# Editing a nanobody against a bacterial PAP2 family phosphatase

The target, a bacterial PAP2 family phosphatase: MLNSPELLQKLRPFSIENLEDIGDILQYALPWAALLALALQGDVRAAQNWTYAGLSTTALTHLLKLIFNFTPLGRRPNGSSYSFPSGHTSSAFMGAAFVHFQFGFPWAIAPYLLAGLTGYSRIWAKEHWVRDVIAGAALGIGMVYLFLATR

The starting nanobody: EVQLVESGGGLVQPGGSLRLSCAASGFLFFINQMSWVRQAPGKGLEWIGRIESLGDTYYNPSLESLVTISRDNSKNTLYLQMNSLRAEDTATYYCARTKGLILPYPLAFIDYWGQGTTVTVSS

Computed backbone of the complex, before any changes:
């Protein structure tokens, strides 16, 4: 009783709703894949910098959401709260920027494209404005620069 | 653990040539940028050059005609070829791992250093 429609649905991992799910995955996959690579090498200093940049990005993202929720920046396209800045985007760009500043830009081309897709998935899902995505990207990149350039 | 071990230093006559090697272990050599730095007795550190993971090189302009940096990713080894050596090239030469740079260049962000190998240029 193998019906082709049910089998084909099982073999279709990508759809319009799946774009938001892909963004949900990438916000974690990008930074944590970078950490896994460092752990496999035993590179303690780089793992410390990853941890500092990740914690700082997360903490500052949440702090800014709380602060700007008292302003028009906190209103999402779908009417919800805590819009500025995008957390998916700051996390994804933190991961991509870590690859960039640790290993060099050529290795970061694919991670940056995936981080951009993460940001786009938030705009498409009406969870964030373009300004939220840009600010999130700048936040993630800035935190990585701060810890890698000064240590 | 990350280790960088330089070798090939020694005594060489003026006008001579020397090739230094740096054996790397404890990290993925092929994805990392590497540098050579030297320190003459009683002087500060002098950056010699950098090599990116895919082989592109960047040199200190005052040394560019005297040195060539290369790498063998299959042997996890960094090389420094030095030619037409002079007494002022007497120094301890260090292999170093360099983080990927953004602006500004040419500043290198070195996160691991080797122990150094001493080169003496003397009659």
């Amino acid at each position: 009783m193998l019906n082709s429609p049910e089998l084909l649905q099982k073999l279709r991992p990508f759809s319009i709703e799946n774009l938001e799910d892909i963004g949900d995955i990438l916000q974690y996959a990008l930074p944590w894949a970078a950490l896994l690579a460092l752990a496999l090498q035993g590179d303690v200093r780089a793992a410390q910098n990853w941890t500092y940049a990740g914690l700082s990005t997360t903490a500052l993202t949440h702090l800014l959401k709380l602060i700007f929720n008292f302003t028009p920046l906190g209103r999402r396209p779908n009417g919800s709260s805590y819009s500025f800045p995008s957390g998916h985007t700051s996390s994804a760009f933190m991961g991509a920027a870590f690859v960039h500043f640790q290993f060099g830009f050529p290795w970061a081309i694919a991670p940056y494209l995936l981080a951009g897709l993460t940001g786009y998935s938030r705009i498409w899902a009406k969870e964030h404005w373009v300004r939220d995505v840009i600010a999130g990207a700048a936040l993630g990149i800035g935190m990585v620069y701060l810890f890698l350039a000064t240590r | 653990e990350v280790q960088l071990v330089e070798s090939g230093g020694g005594l060489v006559q003026p006008g001579g040539s020397l090739r230094l090697s740096c054996a790397a272990s404890g990290f993925l050599f092929f994805i990392n940028q590497m540098s050579w730095v030297r320190q003459a007795p009683g002087k500060g550190l002098e950056w010699i050059g950098r090599i990116e993971s895919l082989g592109d090189t960047y040199y200190n302009p005052s040394l560019e005609s005297l040195v060539t940096i290369s790498r063998d990713n299959s042997k996890n080894t960094l090389y420094l070829q030095m030619n037409s050596l002079r007494a002022e090239d007497t120094a301890t030469y260090y292999c170093a791992r360099t983080k990927g740079l953004i602006l500004p260049y040419p500043l290198a962000f070195i996160d691991y250093w080797g122990q150094g190998t001493t080169v003496t240029v003397s009659s």

The site is mostly helical. The binder's CDR1 and CDR2 loops lie against target Q41, F103 and W107, while CDR3 reaches target D43, R45, F101, Q102 and the chain end around L148. Numbering runs sequentially along each chain, without an antibody scheme. All structures and outcomes here are computed rather than measured, so every effect on binding is a prediction.

## N32W/R97K

Binder N32 rests on target F103, and R97 forms a salt bridge with target D43. What does N32W/R97K do?

The variant ranks about the same and is set aside. It adopts a different pose in which neither new residue holds a contact, so the tie says little about the original interactions.

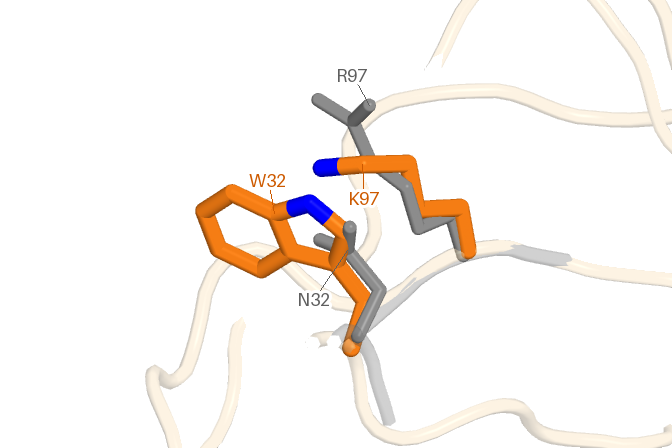
N32W/R97K with the old binder overlaid on the new pose, old side chains gray, new ones orange, and no target residue (otherwise blue) near enough to draw. Throughout, dashed lines are the polar contacts of just the one model drawn; the description keeps to bonds found in a majority of the models.

## R97M/L103M

Binder R97 pairs with target D43, while binder L103 has no lasting partner. How does R97M/L103M compare?

It ranks lower, and no reliable pose emerges. Losing the positive charge, which lysine retained, is a plausible cause, though the edits are not separated.

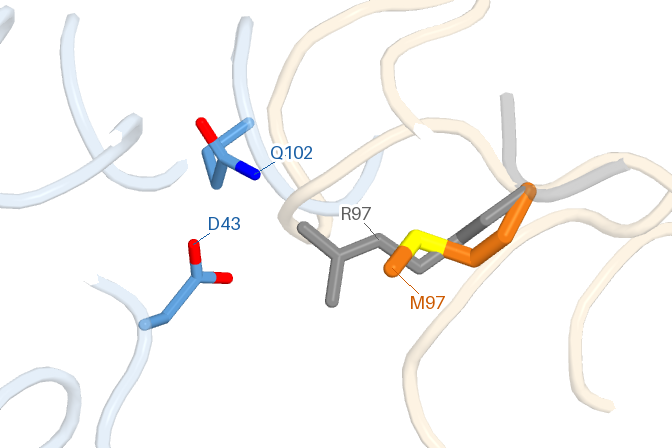
R97M overlaid on the earlier pose, beside target D43 and Q102.

## I31V/K99Y

Binder I31 sits against target F103 and W107, and K99 hydrogen-bonds to the backbone of target L148 and R151. What follows from I31V/K99Y?

Predicted affinity decreases, and the binder's placement becomes uncertain. Valine offers less hydrophobic surface, and tyrosine may not reach backbone carbonyls as flexible lysine does; either could contribute.

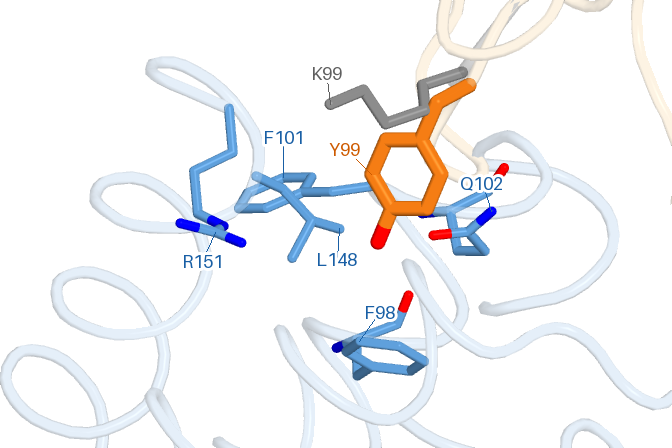
K99Y overlaid on the earlier pose, near target F101, Q102, L148 and R151.

## S53P/L103I

Binder S53 touches target W107 and hydrogen-bonds to it, while binder L103 holds no contact. Where does S53P/L103I rank?

It ranks worse, without a dependable pose. Proline lacks serine's hydroxyl and constrains the backbone, which may disturb CDR2, but L103I cannot be excluded.

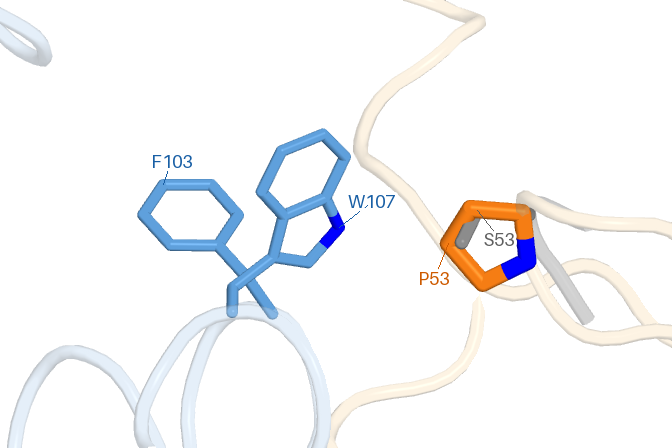
S53P beside target F103 and W107.

## G26H

Binder G26 only grazes target Q41. Does G26H make a difference?

The ranking is essentially unchanged, and the starting design remains the running best. Histidine also just brushes Q41, suggesting room for a side chain at this edge.

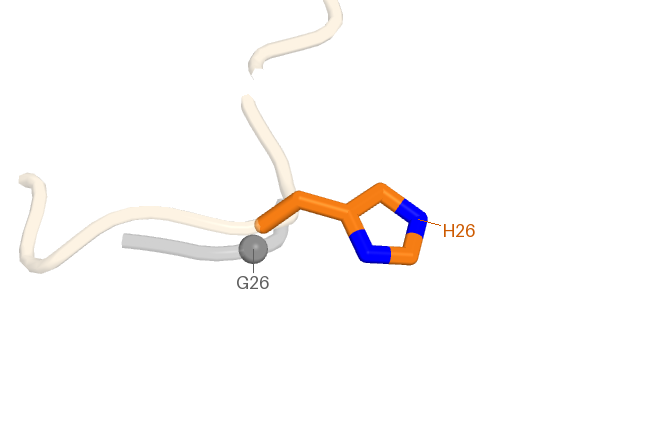
G26H, with no target residue close enough to draw.

## L101I/Y105D

Neither L101 nor Y105 in the binder's CDR3 engages the target consistently. What comes of L101I/Y105D?

Predicted affinity increases, and both edits enter the running best. Binder I101 now nestles against target F101, L148 and A149, and binder L103 reaches target Y145, while D105 stays unengaged. Isoleucine's branching may suit this hydrophobic patch, although the step does not isolate it.

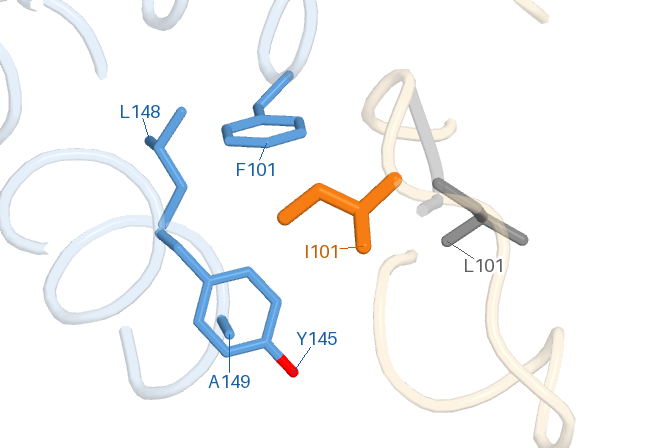
L101I among target F101, Y145, L148 and A149.

## S53R/D111E

Binder S53 hydrogen-bonds to target W107, and the backbone of D111 bonds to target R45. How does S53R/D111E fare?

It ranks far lower than the running best. R53 still touches W107 but loses the hydrogen bond. E111 bonds to target Q102 yet sits near the similarly charged target D43. Repulsion and the lost bond may outweigh new backbone bonds from binder I31 and I101.

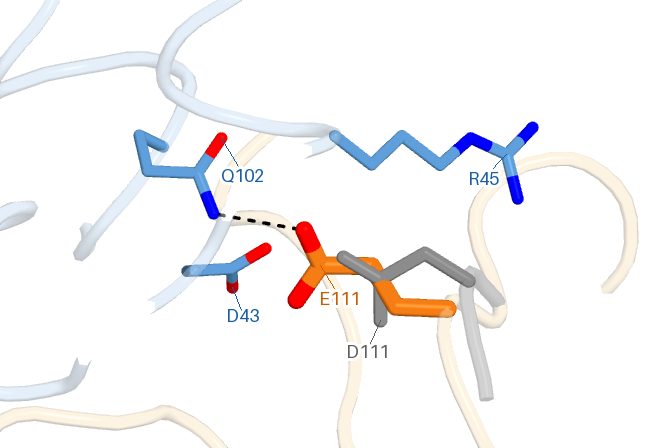
D111E near target D43, R45 and Q102.

## I31Y/Y112N

Binder I31 contacts target F103 and W107, while Y112 skims target D43 and R45. What is the effect of I31Y/Y112N?

The pair is disfavored by the calculation. Y31 keeps both aromatic partners, and N112 holds none. Binder G100, I101 and L103 lose their links to target Q102, L148 and Y145, respectively, suggesting that one or both edits shift CDR3.

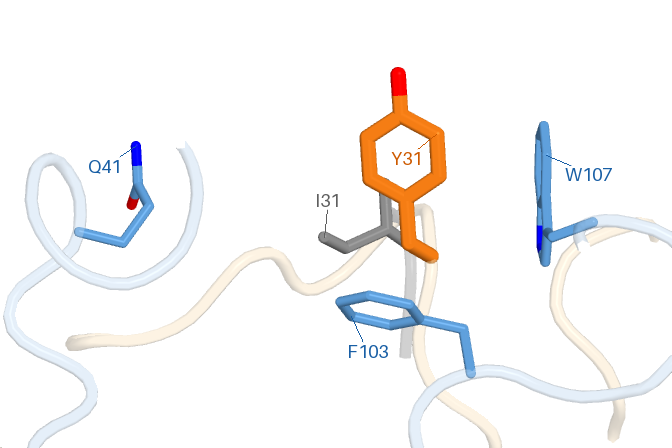
I31Y with target Q41, F103 and W107.

## K99R

Binder K99 bonds to the backbone of target L148 and R151. What happens with K99R?

Predicted affinity holds about level, so lysine stays. Arginine preserves those bonds and also leans on L148. Either long, positive hydrogen-bond donor appears to serve.

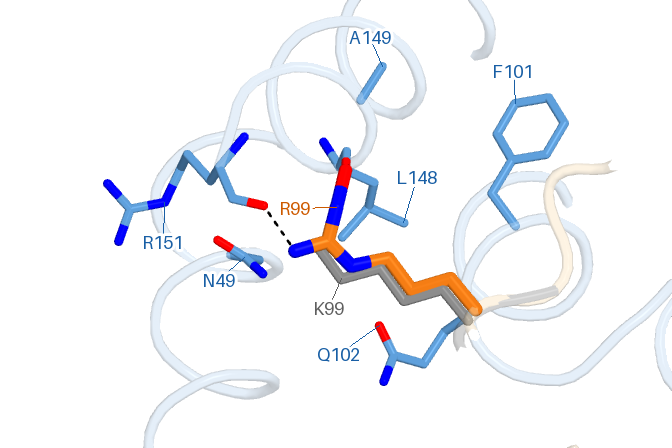
K99R near target F101, Q102, L148, A149 and R151.

## F30H/Y112W

Binder F30 lies against target W107, and Y112 lightly touches target D43 and R45. How does the design respond to F30H/Y112W?

It is expected to be a much weaker binder, and its pose is unresolved. The more polar histidine may pack poorly on W107, or tryptophan may crowd position 112; both explanations are tentative.

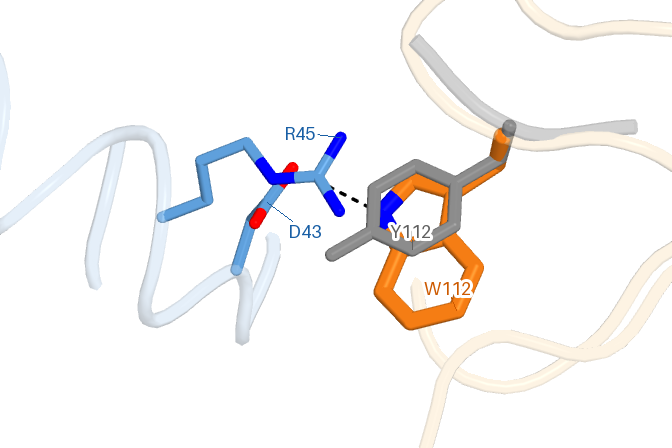
Y112W beside target D43 and R45.

## F30W/I31L

Binder F30 and I31 share target W107, and I31 also meets target F103. Does F30W/I31L change the ranking?

Hardly at all, and neither edit is kept. The packing survives, and the backbone of L31 bonds to W107. This patch seems to accept some reshaping of its hydrophobic partners.

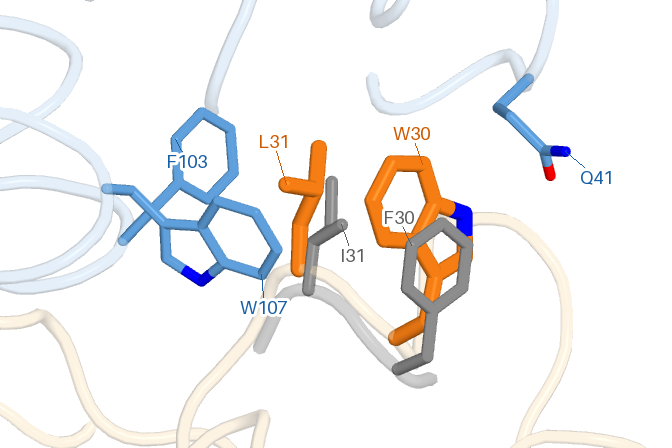
F30W/I31L with target Q41, F103 and W107.

## Q33M/I101F

Binder Q33 brushes target F103 and G104, while I101 fits against target F101, L148 and A149. What does Q33M/I101F bring?

The variant ranks lower. M33 remains marginal, and the new phenylalanine meets target F101 and Y145 but leaves L148 and A149. Binder I31 gains a backbone bond to target W107, while G100 loses its bond to target Q102. The ring may fit this patch less well than isoleucine.

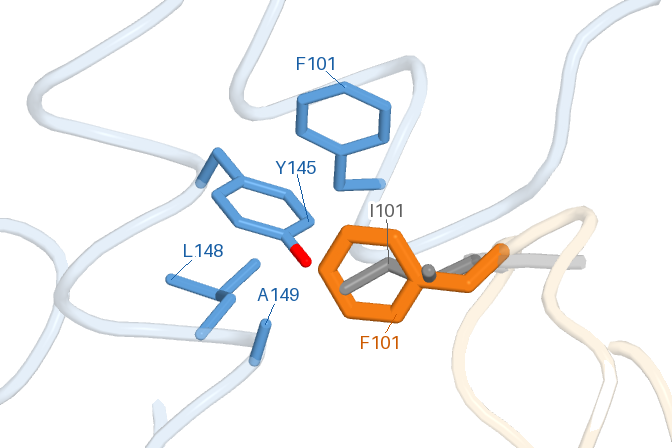
I101F among target F101, Y145, L148 and A149.

## K99R/P104R

Binder K99 holds the target backbone at L148 and R151, while binder P104 has no stable contact. Where does K99R/P104R land?

It ranks worse. R99 behaves as before, R104 scarcely reaches target T150, and binder I101 loses target L148 and A149. Since K99R alone is neutral, P104R is the likely cause, perhaps because proline holds CDR3 in shape.

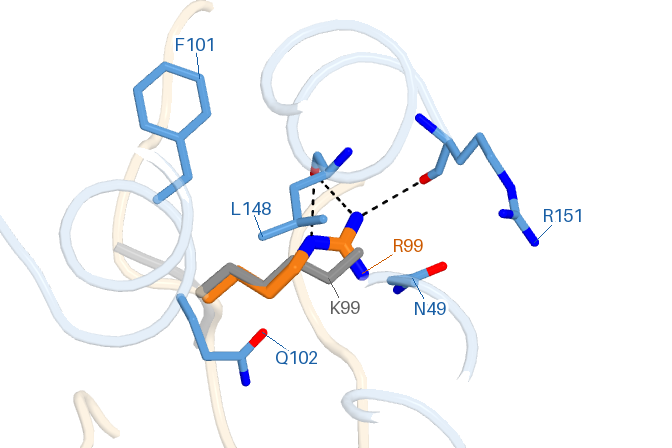
K99R with target N49, F101, Q102, L148 and R151.

## N32Y/G100S

Binder N32 touches target F103, and G100 pairs backbone to backbone with target F101 and Q102. What results from N32Y/G100S?

Predicted affinity decreases. Y32 keeps F103 and adds packing and a hydrogen bond with Q102, while S100 bonds to and rests on F101 but loses Q102. Binder L28, I31 and L54 also gain interactions, so the contacts do not readily explain the decline.

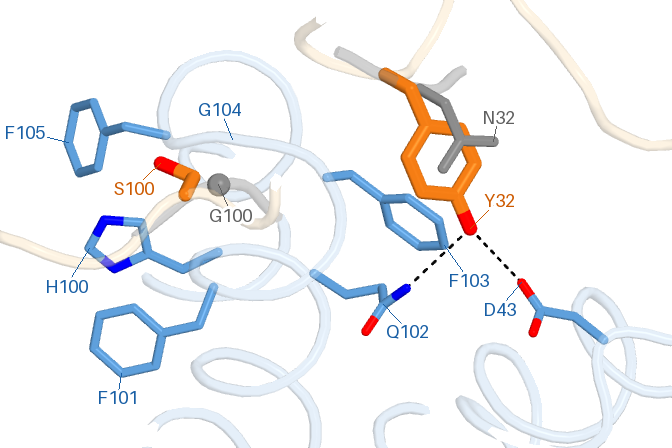
N32Y/G100S near target D43 and the stretch from H100 to F105.

## S53T/G100A

Binder S53 bonds to target W107, and G100 to the backbone of target F101 and Q102. How does S53T/G100A compare?

It roughly ties with the running best, which stays. T53 keeps the hydrogen bond, presumably through its hydroxyl. A100 loses Q102 but touches target F103, and binder L28 and L54 gain interactions with target Q41 and P106. Losing the Q102 bond apparently need not be costly.

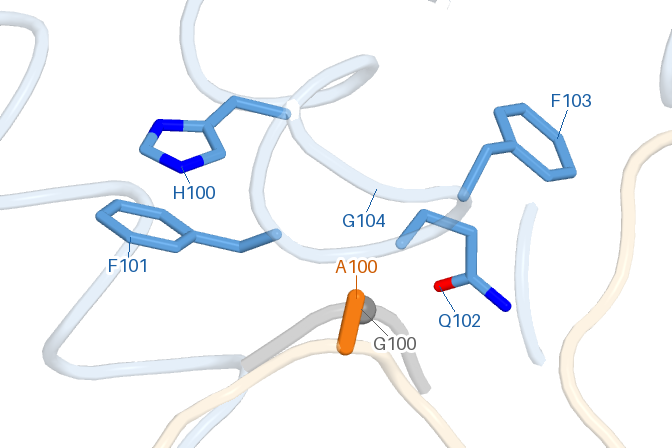
G100A beside target H100 through G104.

## Q33W

Binder Q33 makes only glancing contact with target F103 and G104. What does Q33W do?

It is favored by the calculation and joins the running best. W33 hydrogen-bonds to the backbone of F103 and lies on G104. Binder V2 and L54 pick up target D43 and P106, while L103 releases target Y145. Glycine leaves the backbone accessible, which probably suits a flat ring bearing a hydrogen-bond donor, features methionine lacks.

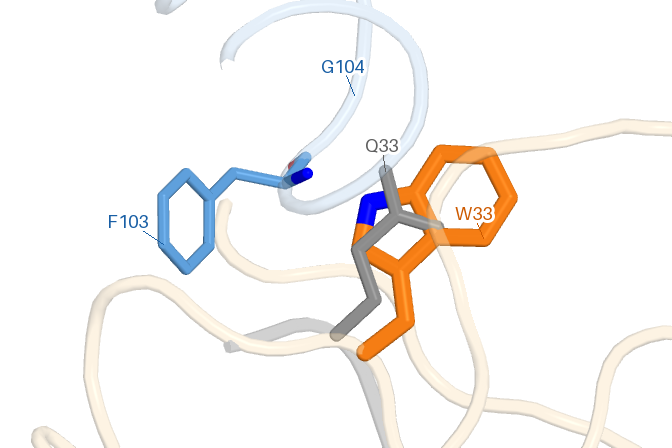
Q33W beside target F103 and G104.

## G26E/F109A

Binder G26 grazes target Q41. Binder F109, initially against target A149, has no persistent contact in the running best. What follows from G26E/F109A?

The variant ranks far higher and becomes the running best. E26 still only skims Q41 and A109 holds no contact, so their own contacts do not explain the gain. Elsewhere, binder I31 gains a backbone bond to target W107, I101 adds a backbone bond to target F101 and packing on Y145, and V2 leaves target D43. The loops may settle better, but neither edit can be credited alone.

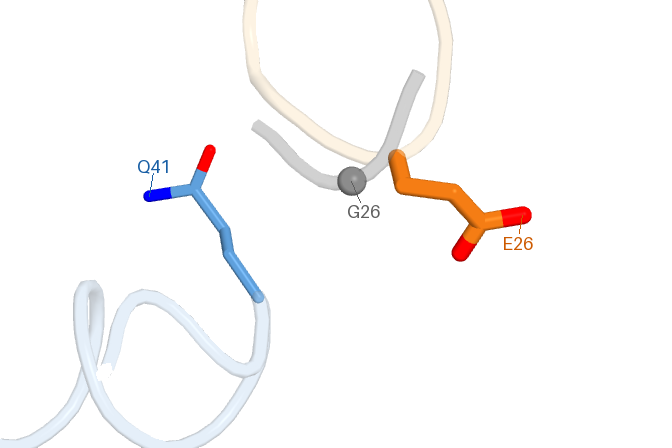
G26E near target Q41.

## What this target wants from a binder

The best design overall carries G26E/Q33W/L101I/Y105D/F109A and ranks far better than the start, with a confidently predicted interface: EVQLVESGGGLVQPGGSLRLSCAASEFLFFINWMSWVRQAPGKGLEWIGRIESLGDTYYNPSLESLVTISRDNSKNTLYLQMNSLRAEDTATYYCARTKGIILPDPLAAIDYWGQGTTVTVSS

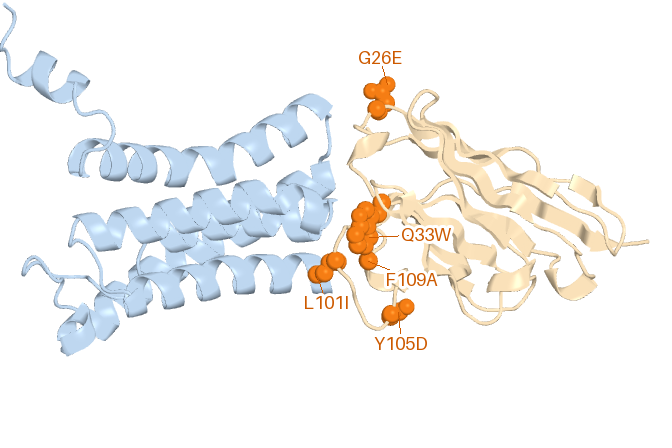
The final complex, target pale blue and binder pale orange, with side chains that differ from the start as orange spheres.

The predictions favor covering both hydrophobic patches. Around target F103, G104 and W107, they favor a large aromatic at binder position 30, isoleucine or leucine at 31, tryptophan at 33 and a small hydroxyl side chain at 53. Against target F101, Y145, L148 and A149, they favor isoleucine at binder 101, next to glycine or alanine at 100.

Polar contacts complete the modeled interface: binder R97 faces target D43, lysine or arginine at 99 meets the target's terminal backbone, and binder D111 and Y112 engage target D43, R45 and Q102. Binder P104 appears worth keeping, while E26, D105 and A109 are supported only as parts of paired edits.

The calculation disfavors variants with histidine at binder 30, tyrosine at 31 or 99, proline or arginine at 53, methionine at 97, phenylalanine at 101 or glutamate at 111, as well as those replacing Y112 or carrying N32Y/G100S. Each of these edits comes paired with another, so the individual cautions remain inferences.